# Interface swaps in a nanobody designed against a Pseudomonadota transposase

The target was a transposase from Pseudomonadota.

Target sequence: MARDSYAYRQVAVHSVQRRGAVAIHPVPGQAFSPALPVQCSQRLKDLDTYPLGTCFLLDAKLTDRLGRDQYLYAWHGDAVQVLSAQQVKAFLAEFRRGRI

Starting nanobody, numbered sequentially along the chain: QVQLVESGGGMVQPGGSLRLSCAASGFTISSYDMSWVRRAPGKGPEWVSTIYGDGGFTDYADSVKGRFTISRDNAKNTLYLQMNSLKPEDTALYYCAKESREDPGNYDYWGQGTQVTVSS

Co-folded model of the target and the binder:
């Protein structure tokens, strides 16, 4: 299955706690595994500004480290876009319609 | 005329420390993601660390976490790699590399490299 994963595309992500650290990962129900790491602005990990579990919409591109370990890259200069629970539901519903 | 010049390599004993420098010209290093990549004898290139533009976000390969620190001095347009607790497996030619936003994870300019040798 060839996906257009090497292009920048919109991805819904959220902050999670993993092994004592805050990380950003895709929300379930999209083309990208929830386990896929995301390289993005550190602002998204600032829990005083964005509580744990806050959802964001990123313009992100799938890449790797010299042929190893895939990750999603989101440019630090992009404006932060927070998603409400309703906006996440709507986004995922549109994604599901495109997967048939 | 982008140019990257690495320096600070040398021979050290296991447990020793070195600081690598990368002098950049022809561009402003704080505007781009900057990486250290190494090539050990008999191996392909291995990503070591990246410093990322919005206030110096840093990431490291698992093999160097806690021992290496990437940093930059914007006034000197210079990238650094502080290497502590060096091990024989850190022996490699170390390169400074510039990423582009359009093709993250890939490098459009490289330096010539500086050799680090860790041995008794």

All structures and outcomes below were computed, and none was checked by experiment.

## Asp33Gln + Tyr52Ile + Arg101Lys

The predicted effect of Asp33Gln + Tyr52Ile + Arg101Lys was to weaken binding relative to the starting design, which remained the reference. There, the binder's Asp33 hydrogen-bonded to target Tyr73, its Tyr52 lay against target Gln39 and Tyr73, and its Arg101 engaged target Tyr8, Trp75 and Asp78. The candidate could not be placed reliably, so its own contacts were unknown.

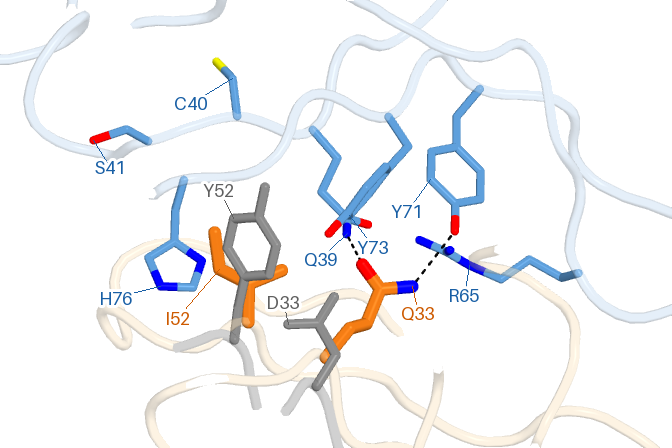
Tyr52Ile and Asp33Gln, with old side chains in gray, new ones in orange, and target residues including Gln39 and Tyr73 in blue. In every panel, a dashed line is a polar contact in that particular model; a bond that most other predictions lack is treated as absent in the text.

## Asp54Ile + Pro104Leu

Predicted binding with Asp54Ile + Pro104Leu worsened sharply. Binder Asp54 had hydrogen-bonded to target Ser41, while binder Pro104 had rested on target Lys61 and Tyr73 and made a backbone hydrogen bond to Thr63. No dependable binding mode emerged. Isoleucine's side chain cannot hydrogen-bond, and removing proline may have loosened the CDR3 loop.

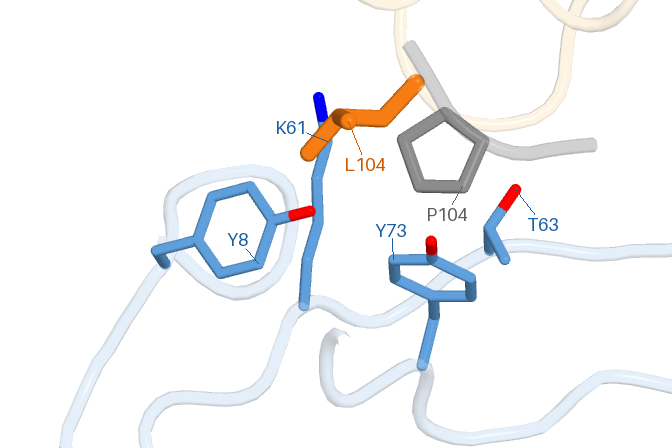
Pro104Leu overlaid on the reference pose, with target Tyr8, Lys61, Thr63 and Tyr73.

## Thr50Ala + Tyr52Ile + Gly53Phe

In the binder's CDR2, Thr50Ala + Tyr52Ile + Gly53Phe greatly weakened modelled binding. The swaps removed the hydroxyl that bonded to target Arg65 and the ring that met target Gln39 and Tyr73. They also added bulk where glycine had just grazed target His76. Crowding was plausible, but the candidate's position was too uncertain to show it.

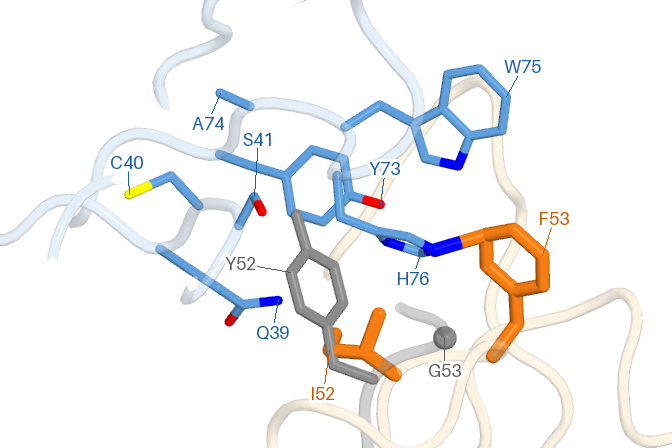
Tyr52Ile and Gly53Phe, with target Gln39, Tyr73 and His76.

## Asp33Gln + Asp54Ser + Tyr107Asn

The Asp33Gln + Asp54Ser + Tyr107Asn swaps severely compromised predicted affinity. The two binder aspartates had hydrogen-bonded to target Tyr73 and Ser41, and binder Tyr107 had packed against target Leu66. Small, polar asparagine probably made a poorer partner for leucine, although no reliable complex was available to confirm this.

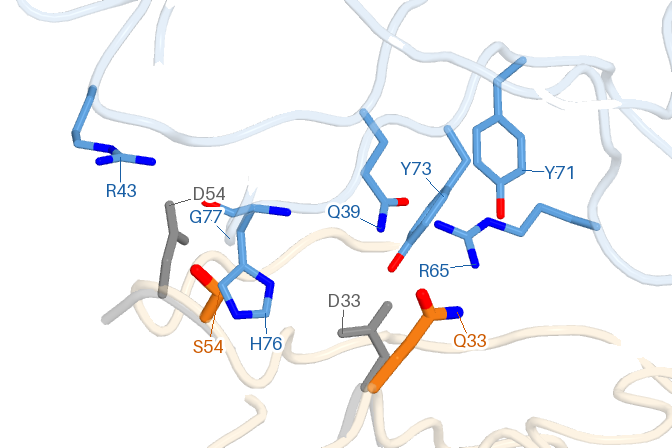
Asp54Ser and Asp33Gln overlaid on the reference pose, with target Gln39, Tyr73 and His76.

## Asp54Asn + Gly105Trp

What Asp54Asn + Gly105Trp did to computed binding was weaken it substantially. The first swap removed a charge beside target Ser41 and His76. The second put the largest side chain where glycine had skimmed target Thr63, Asp64, Leu66 and Tyr71. The new arrangement was unresolved, but the loop may have lacked room for tryptophan.

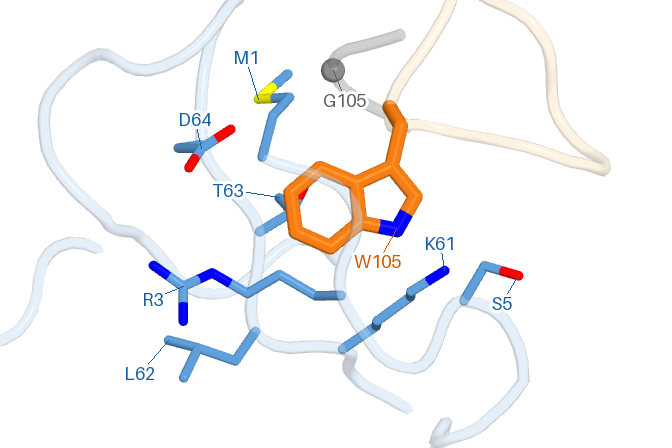
Gly105Trp, with target Lys61, Leu62, Thr63 and Asp64.

## Thr50Ser + Arg101Leu + Tyr107Trp

Modelled binding with Thr50Ser + Arg101Leu + Tyr107Trp worsened. Serine kept a hydroxyl at the position facing target Arg65, and tryptophan kept an aromatic ring at the one facing Leu66. Leucine, however, could not reproduce binder Arg101's salt bridge to target Asp78. With no trustworthy pose, the loss could not be traced to one swap.

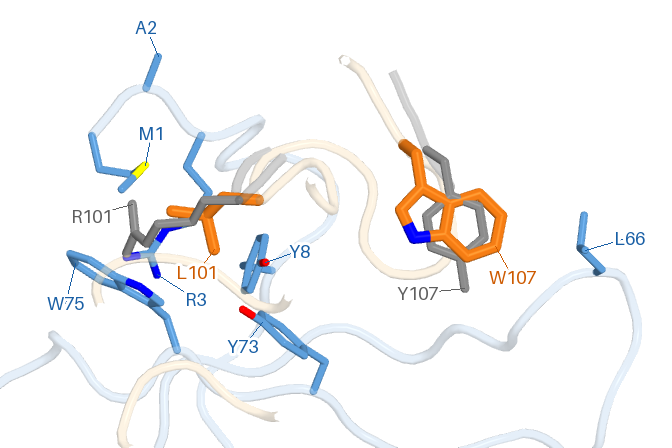
Arg101Leu and Tyr107Trp, with target Tyr8, Leu66 and Trp75.

## Phe57Gln + Asp103Glu + Gly105Ile

Spanning the binder's CDR2 and CDR3, Phe57Gln + Asp103Glu + Gly105Ile weakened predicted binding. Binder Phe57 had leaned on target Gln42, and binder Asp103 had formed a salt bridge with target Lys61. Glutamate preserved that charge, whereas branched isoleucine may have fitted poorly in place of glycine. The new contacts could not be established.

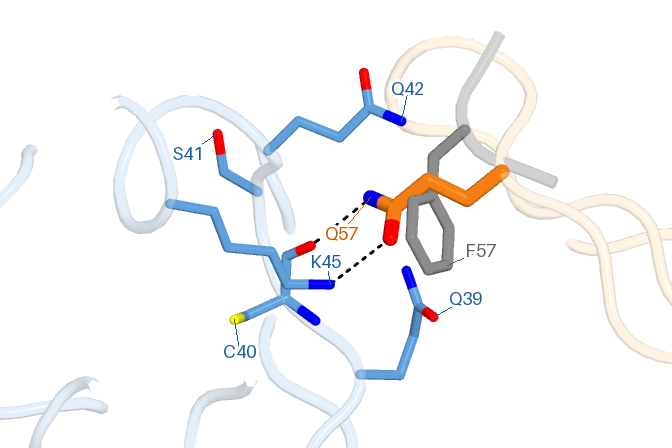
Phe57Gln, with target Ser41, Gln42 and Lys45.

## Tyr52Phe + Gly53Asp + Pro104Arg

The Tyr52Phe + Gly53Asp + Pro104Arg swaps heavily compromised computed affinity. They removed a hydroxyl from the ring touching target Gln39 and Tyr73, added an acid near target His76, and replaced the compact proline lying against target Lys61. Arginine might have been repelled by that lysine, though the candidate had no well-defined placement.

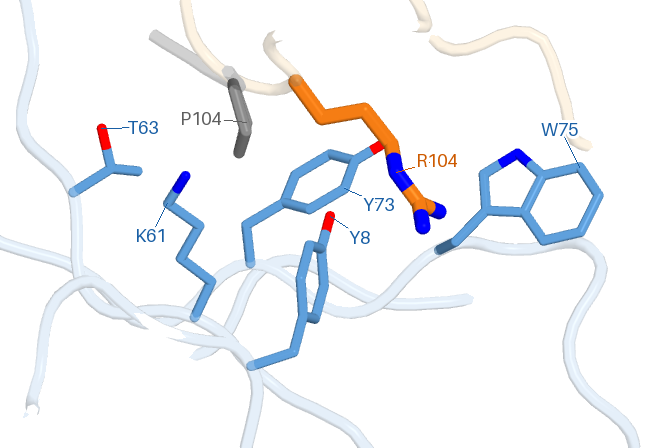
Pro104Arg overlaid on the reference pose, with target Lys61, Thr63 and Tyr73.

## Asp33Tyr + Tyr52Ile + Gly105Ser

The modelled effect of Asp33Tyr + Tyr52Ile + Gly105Ser was to weaken binding. Binder Asp33 and Tyr52 had both contacted target Tyr73, and their replacements could not be located with confidence. All three candidates containing Tyr52Ile had now fallen short, consistent with a preference for a flat ring there, although each carried other swaps.

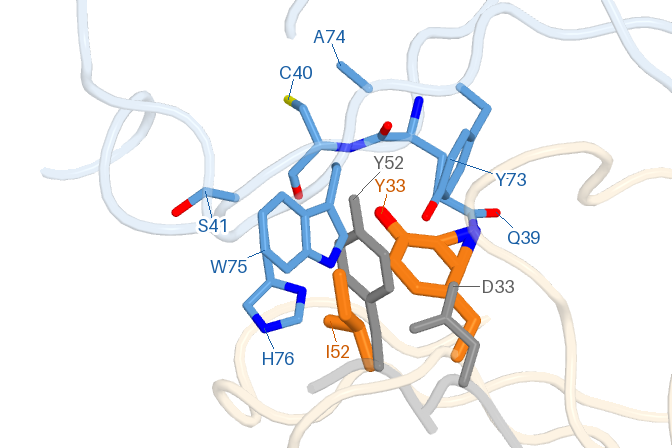
Asp33Tyr and Tyr52Ile, with target Gln39, Tyr73 and Trp75.

## Tyr52Phe + Glu102Arg + Asp103Thr

Predicted binding with Tyr52Phe + Glu102Arg + Asp103Thr worsened. Binder Phe52 retained the packing against target Gln39 and Tyr73. Where binder Glu102 had made a backbone hydrogen bond to target Lys61, arginine made one to Tyr8, lay against Tyr8 and Trp75, and formed salt bridges with target Asp59 and Asp78.

Meanwhile, binder Arg101 lost its own bonds to target Tyr8 and Asp78, and binder Thr103 found no lasting contact to replace the salt bridge with target Lys61. The new arginine thus partly took over its neighbour's partners, which apparently did not offset the losses.

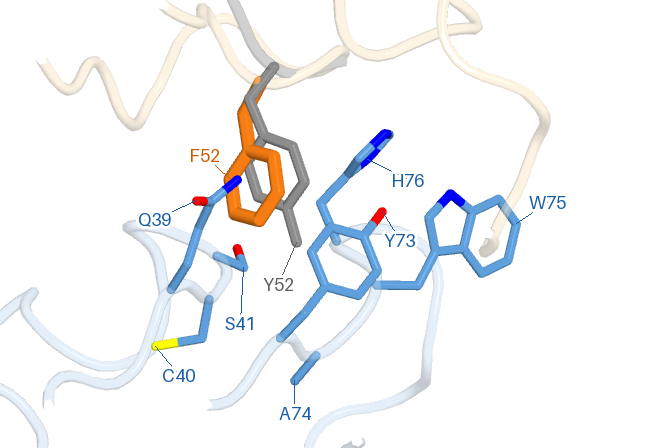
Tyr52Phe, with target Gln39, Tyr73 and His76.

## Gly53Ala + Glu102Tyr

Across two loops of the binder, Gly53Ala + Glu102Tyr strengthened predicted binding, and this candidate became the reference. Binder Ala53, like glycine, only brushed target His76. Binder Tyr102 exchanged the backbone hydrogen bond to target Lys61 for one to Tyr8, and settled against target Met1, Arg3, Tyr8 and Trp75.

Binder Arg101 gained a backbone hydrogen bond to target Tyr73 while losing its bonds to Tyr8 and Asp78, and binder Asp33 lost its bond to Tyr73. Fitting a ring among the target's aromatic side chains plausibly outweighed these losses, but neither swap was tested alone.

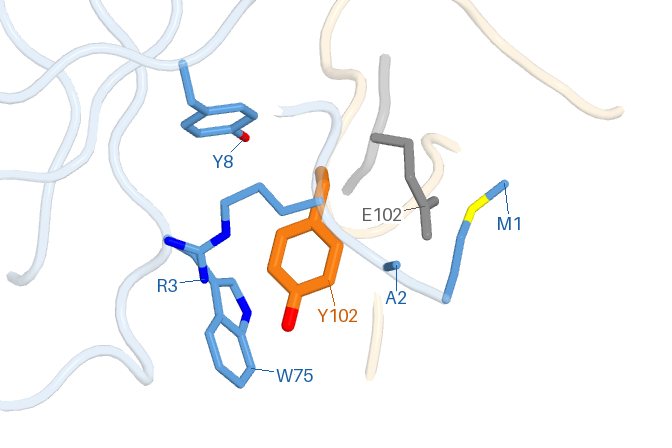
Glu102Tyr, with target Met1, Arg3, Tyr8 and Trp75.

## Arg101Met + Pro104Trp + Tyr107Trp

The Arg101Met + Pro104Trp + Tyr107Trp swaps severely compromised modelled affinity relative to the new reference. Binder Arg101 had contacted target Tyr73 and Trp75, binder Pro104 had fitted against target Thr63 and Tyr73, and binder Tyr107 had met target Leu66. No convincing complex was obtained, as with both earlier replacements of the proline, suggesting that its small, rigid ring mattered.

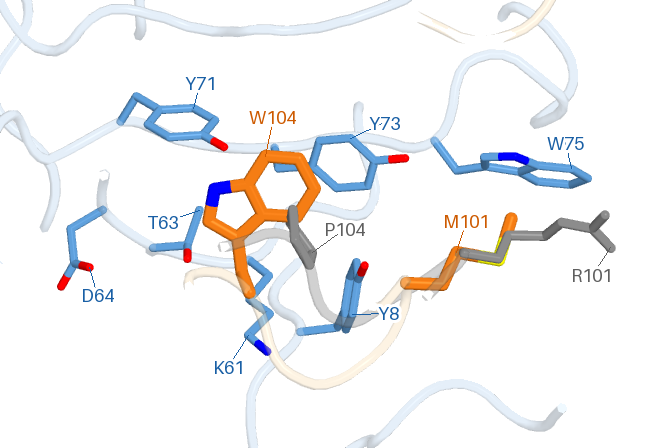
Pro104Trp and Arg101Met overlaid on the reference pose, with target Thr63, Tyr73 and Trp75.

## Asp33Asn + Phe57Ala + Ser100Asn

What Asp33Asn + Phe57Ala + Ser100Asn did to predicted binding was strengthen it, and all three swaps joined the reference. Binder Asn33 hydrogen-bonded to target Tyr73, which aspartate had only grazed in the preceding reference. Binder Ala57 still reached target Gln42, and binder position 100 made no persistent contact before or after.

Elsewhere, binder Pro104 regained packing against target Lys61, and binder Arg101 lost its backbone bond to target Tyr73. An amide, able to donate and accept hydrogen bonds, may have suited position 33, although the three contributions were not separated.

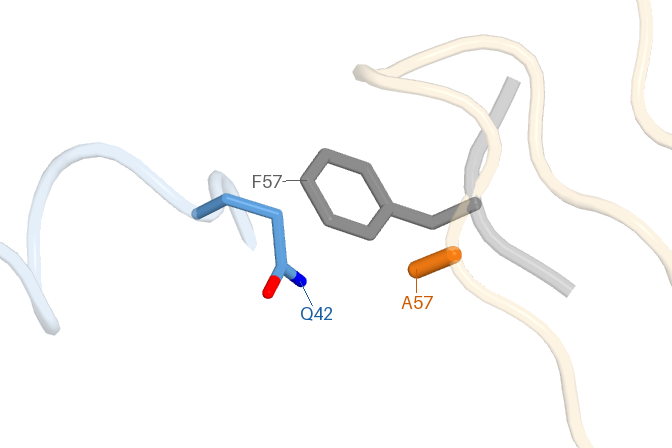
Phe57Ala, with target Gln42.

## Tyr102Leu + Asp103Glu

Computed binding with Tyr102Leu + Asp103Glu worsened greatly. Binder Leu102 kept the backbone hydrogen bond to target Tyr8 but lost tyrosine's packing against Arg3 and Trp75. Binder Glu103 preserved the salt bridge to target Lys61. The missing ring was therefore the likelier cause, though a cost from the longer acid could not be excluded.

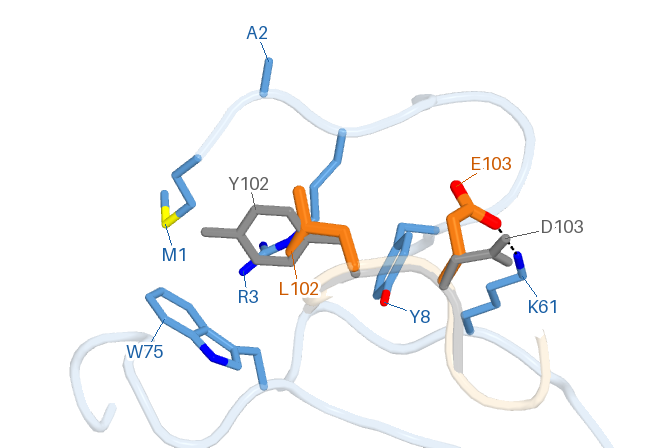
Tyr102Leu and Asp103Glu, with target Arg3, Tyr8, Lys61 and Trp75.

## Ala53Phe + Tyr102Lys + Gly105His

In CDR2 and CDR3 of the binder, Ala53Phe + Tyr102Lys + Gly105His sharply weakened predicted binding. Two small residues that had lightly touched the target became bulky, and a positive charge replaced the ring lying against target Arg3 and Trp75. Crowding and charge repulsion were both possible, but the binding geometry remained undetermined.

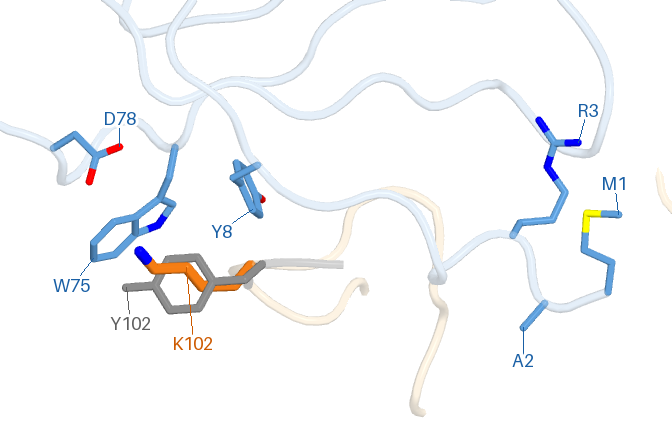
Tyr102Lys, with target Arg3, Tyr8, Trp75 and Asp78.

## Asn100Ser + Tyr102Glu

The Asn100Ser + Tyr102Glu swaps, which restored two starting residues, greatly compromised predicted affinity. Binder position 100 again had no stable partner. Binder Glu102 touched only target Ala2, giving up tyrosine's contacts with Arg3, Tyr8 and Trp75, and binder Pro104 lost its packing against target Thr63. This again pointed to the tyrosine, without ruling out an indirect effect of position 100.

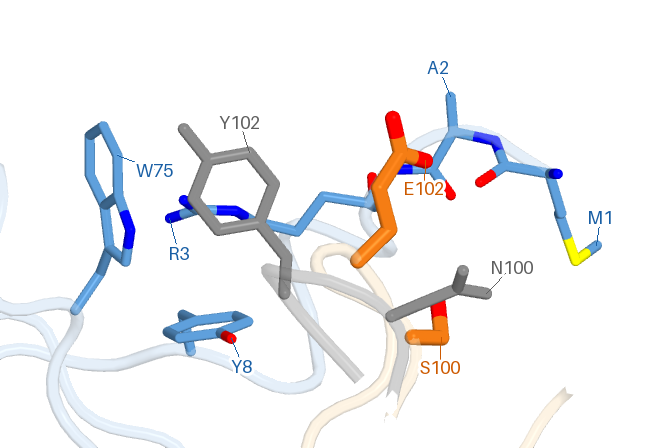
Tyr102Glu and Asn100Ser, with target Ala2, Arg3, Tyr8 and Trp75.

## Asp33Asn + Gly53Ala + Phe57Ala + Ser100Asn + Glu102Tyr in combination

The best design overall carried these five swaps. It was predicted to bind far better than the starting nanobody, with moderate confidence in the modelled interface.

Final sequence: QVQLVESGGGMVQPGGSLRLSCAASGFTISSYNMSWVRRAPGKGPEWVSTIYADGGATDYADSVKGRFTISRDNAKNTLYLQMNSLKPEDTALYYCAKENRYDPGNYDYWGQGTQVTVSS

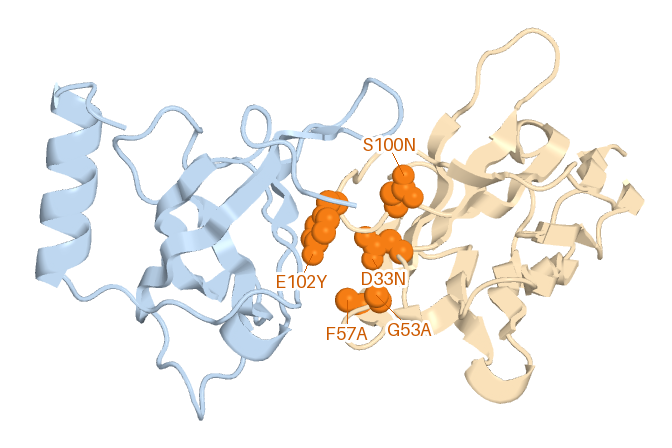
The whole final complex, with the target in pale blue, the binder in pale orange, and side chains that differ from the start as orange spheres.

The predictions favored a binder anchored by CDR3. Its Tyr102 lay against target Arg3 and Trp75 and made a backbone hydrogen bond to Tyr8, its acidic Asp103 paired with target Lys61, and its compact Pro104 fitted against target Lys61, Thr63 and Tyr73. Binder Arg101 added packing against target Trp75.

Around this core, the favored binder offered an amide at position 33 to target Tyr73, an aromatic ring at 52 to target Gln39, and an aspartate at 54 to the backbone of target Gln42. Alanine sufficed at 57. Target Arg65 formed a hydrogen bond with binder Tyr52 and a salt bridge with binder Asp59, while the hydrophobic surfaces of binder Val37, Trp47 and Tyr107 met target Leu66.

Because every candidate combined swaps, the preferences at single positions remained inferences. Within that limit, the predictions favored keeping binder positions 53 and 105 small, and disfavored replacing Pro104, removing the charge at 103, or giving up the aromatic rings at 52 and 102.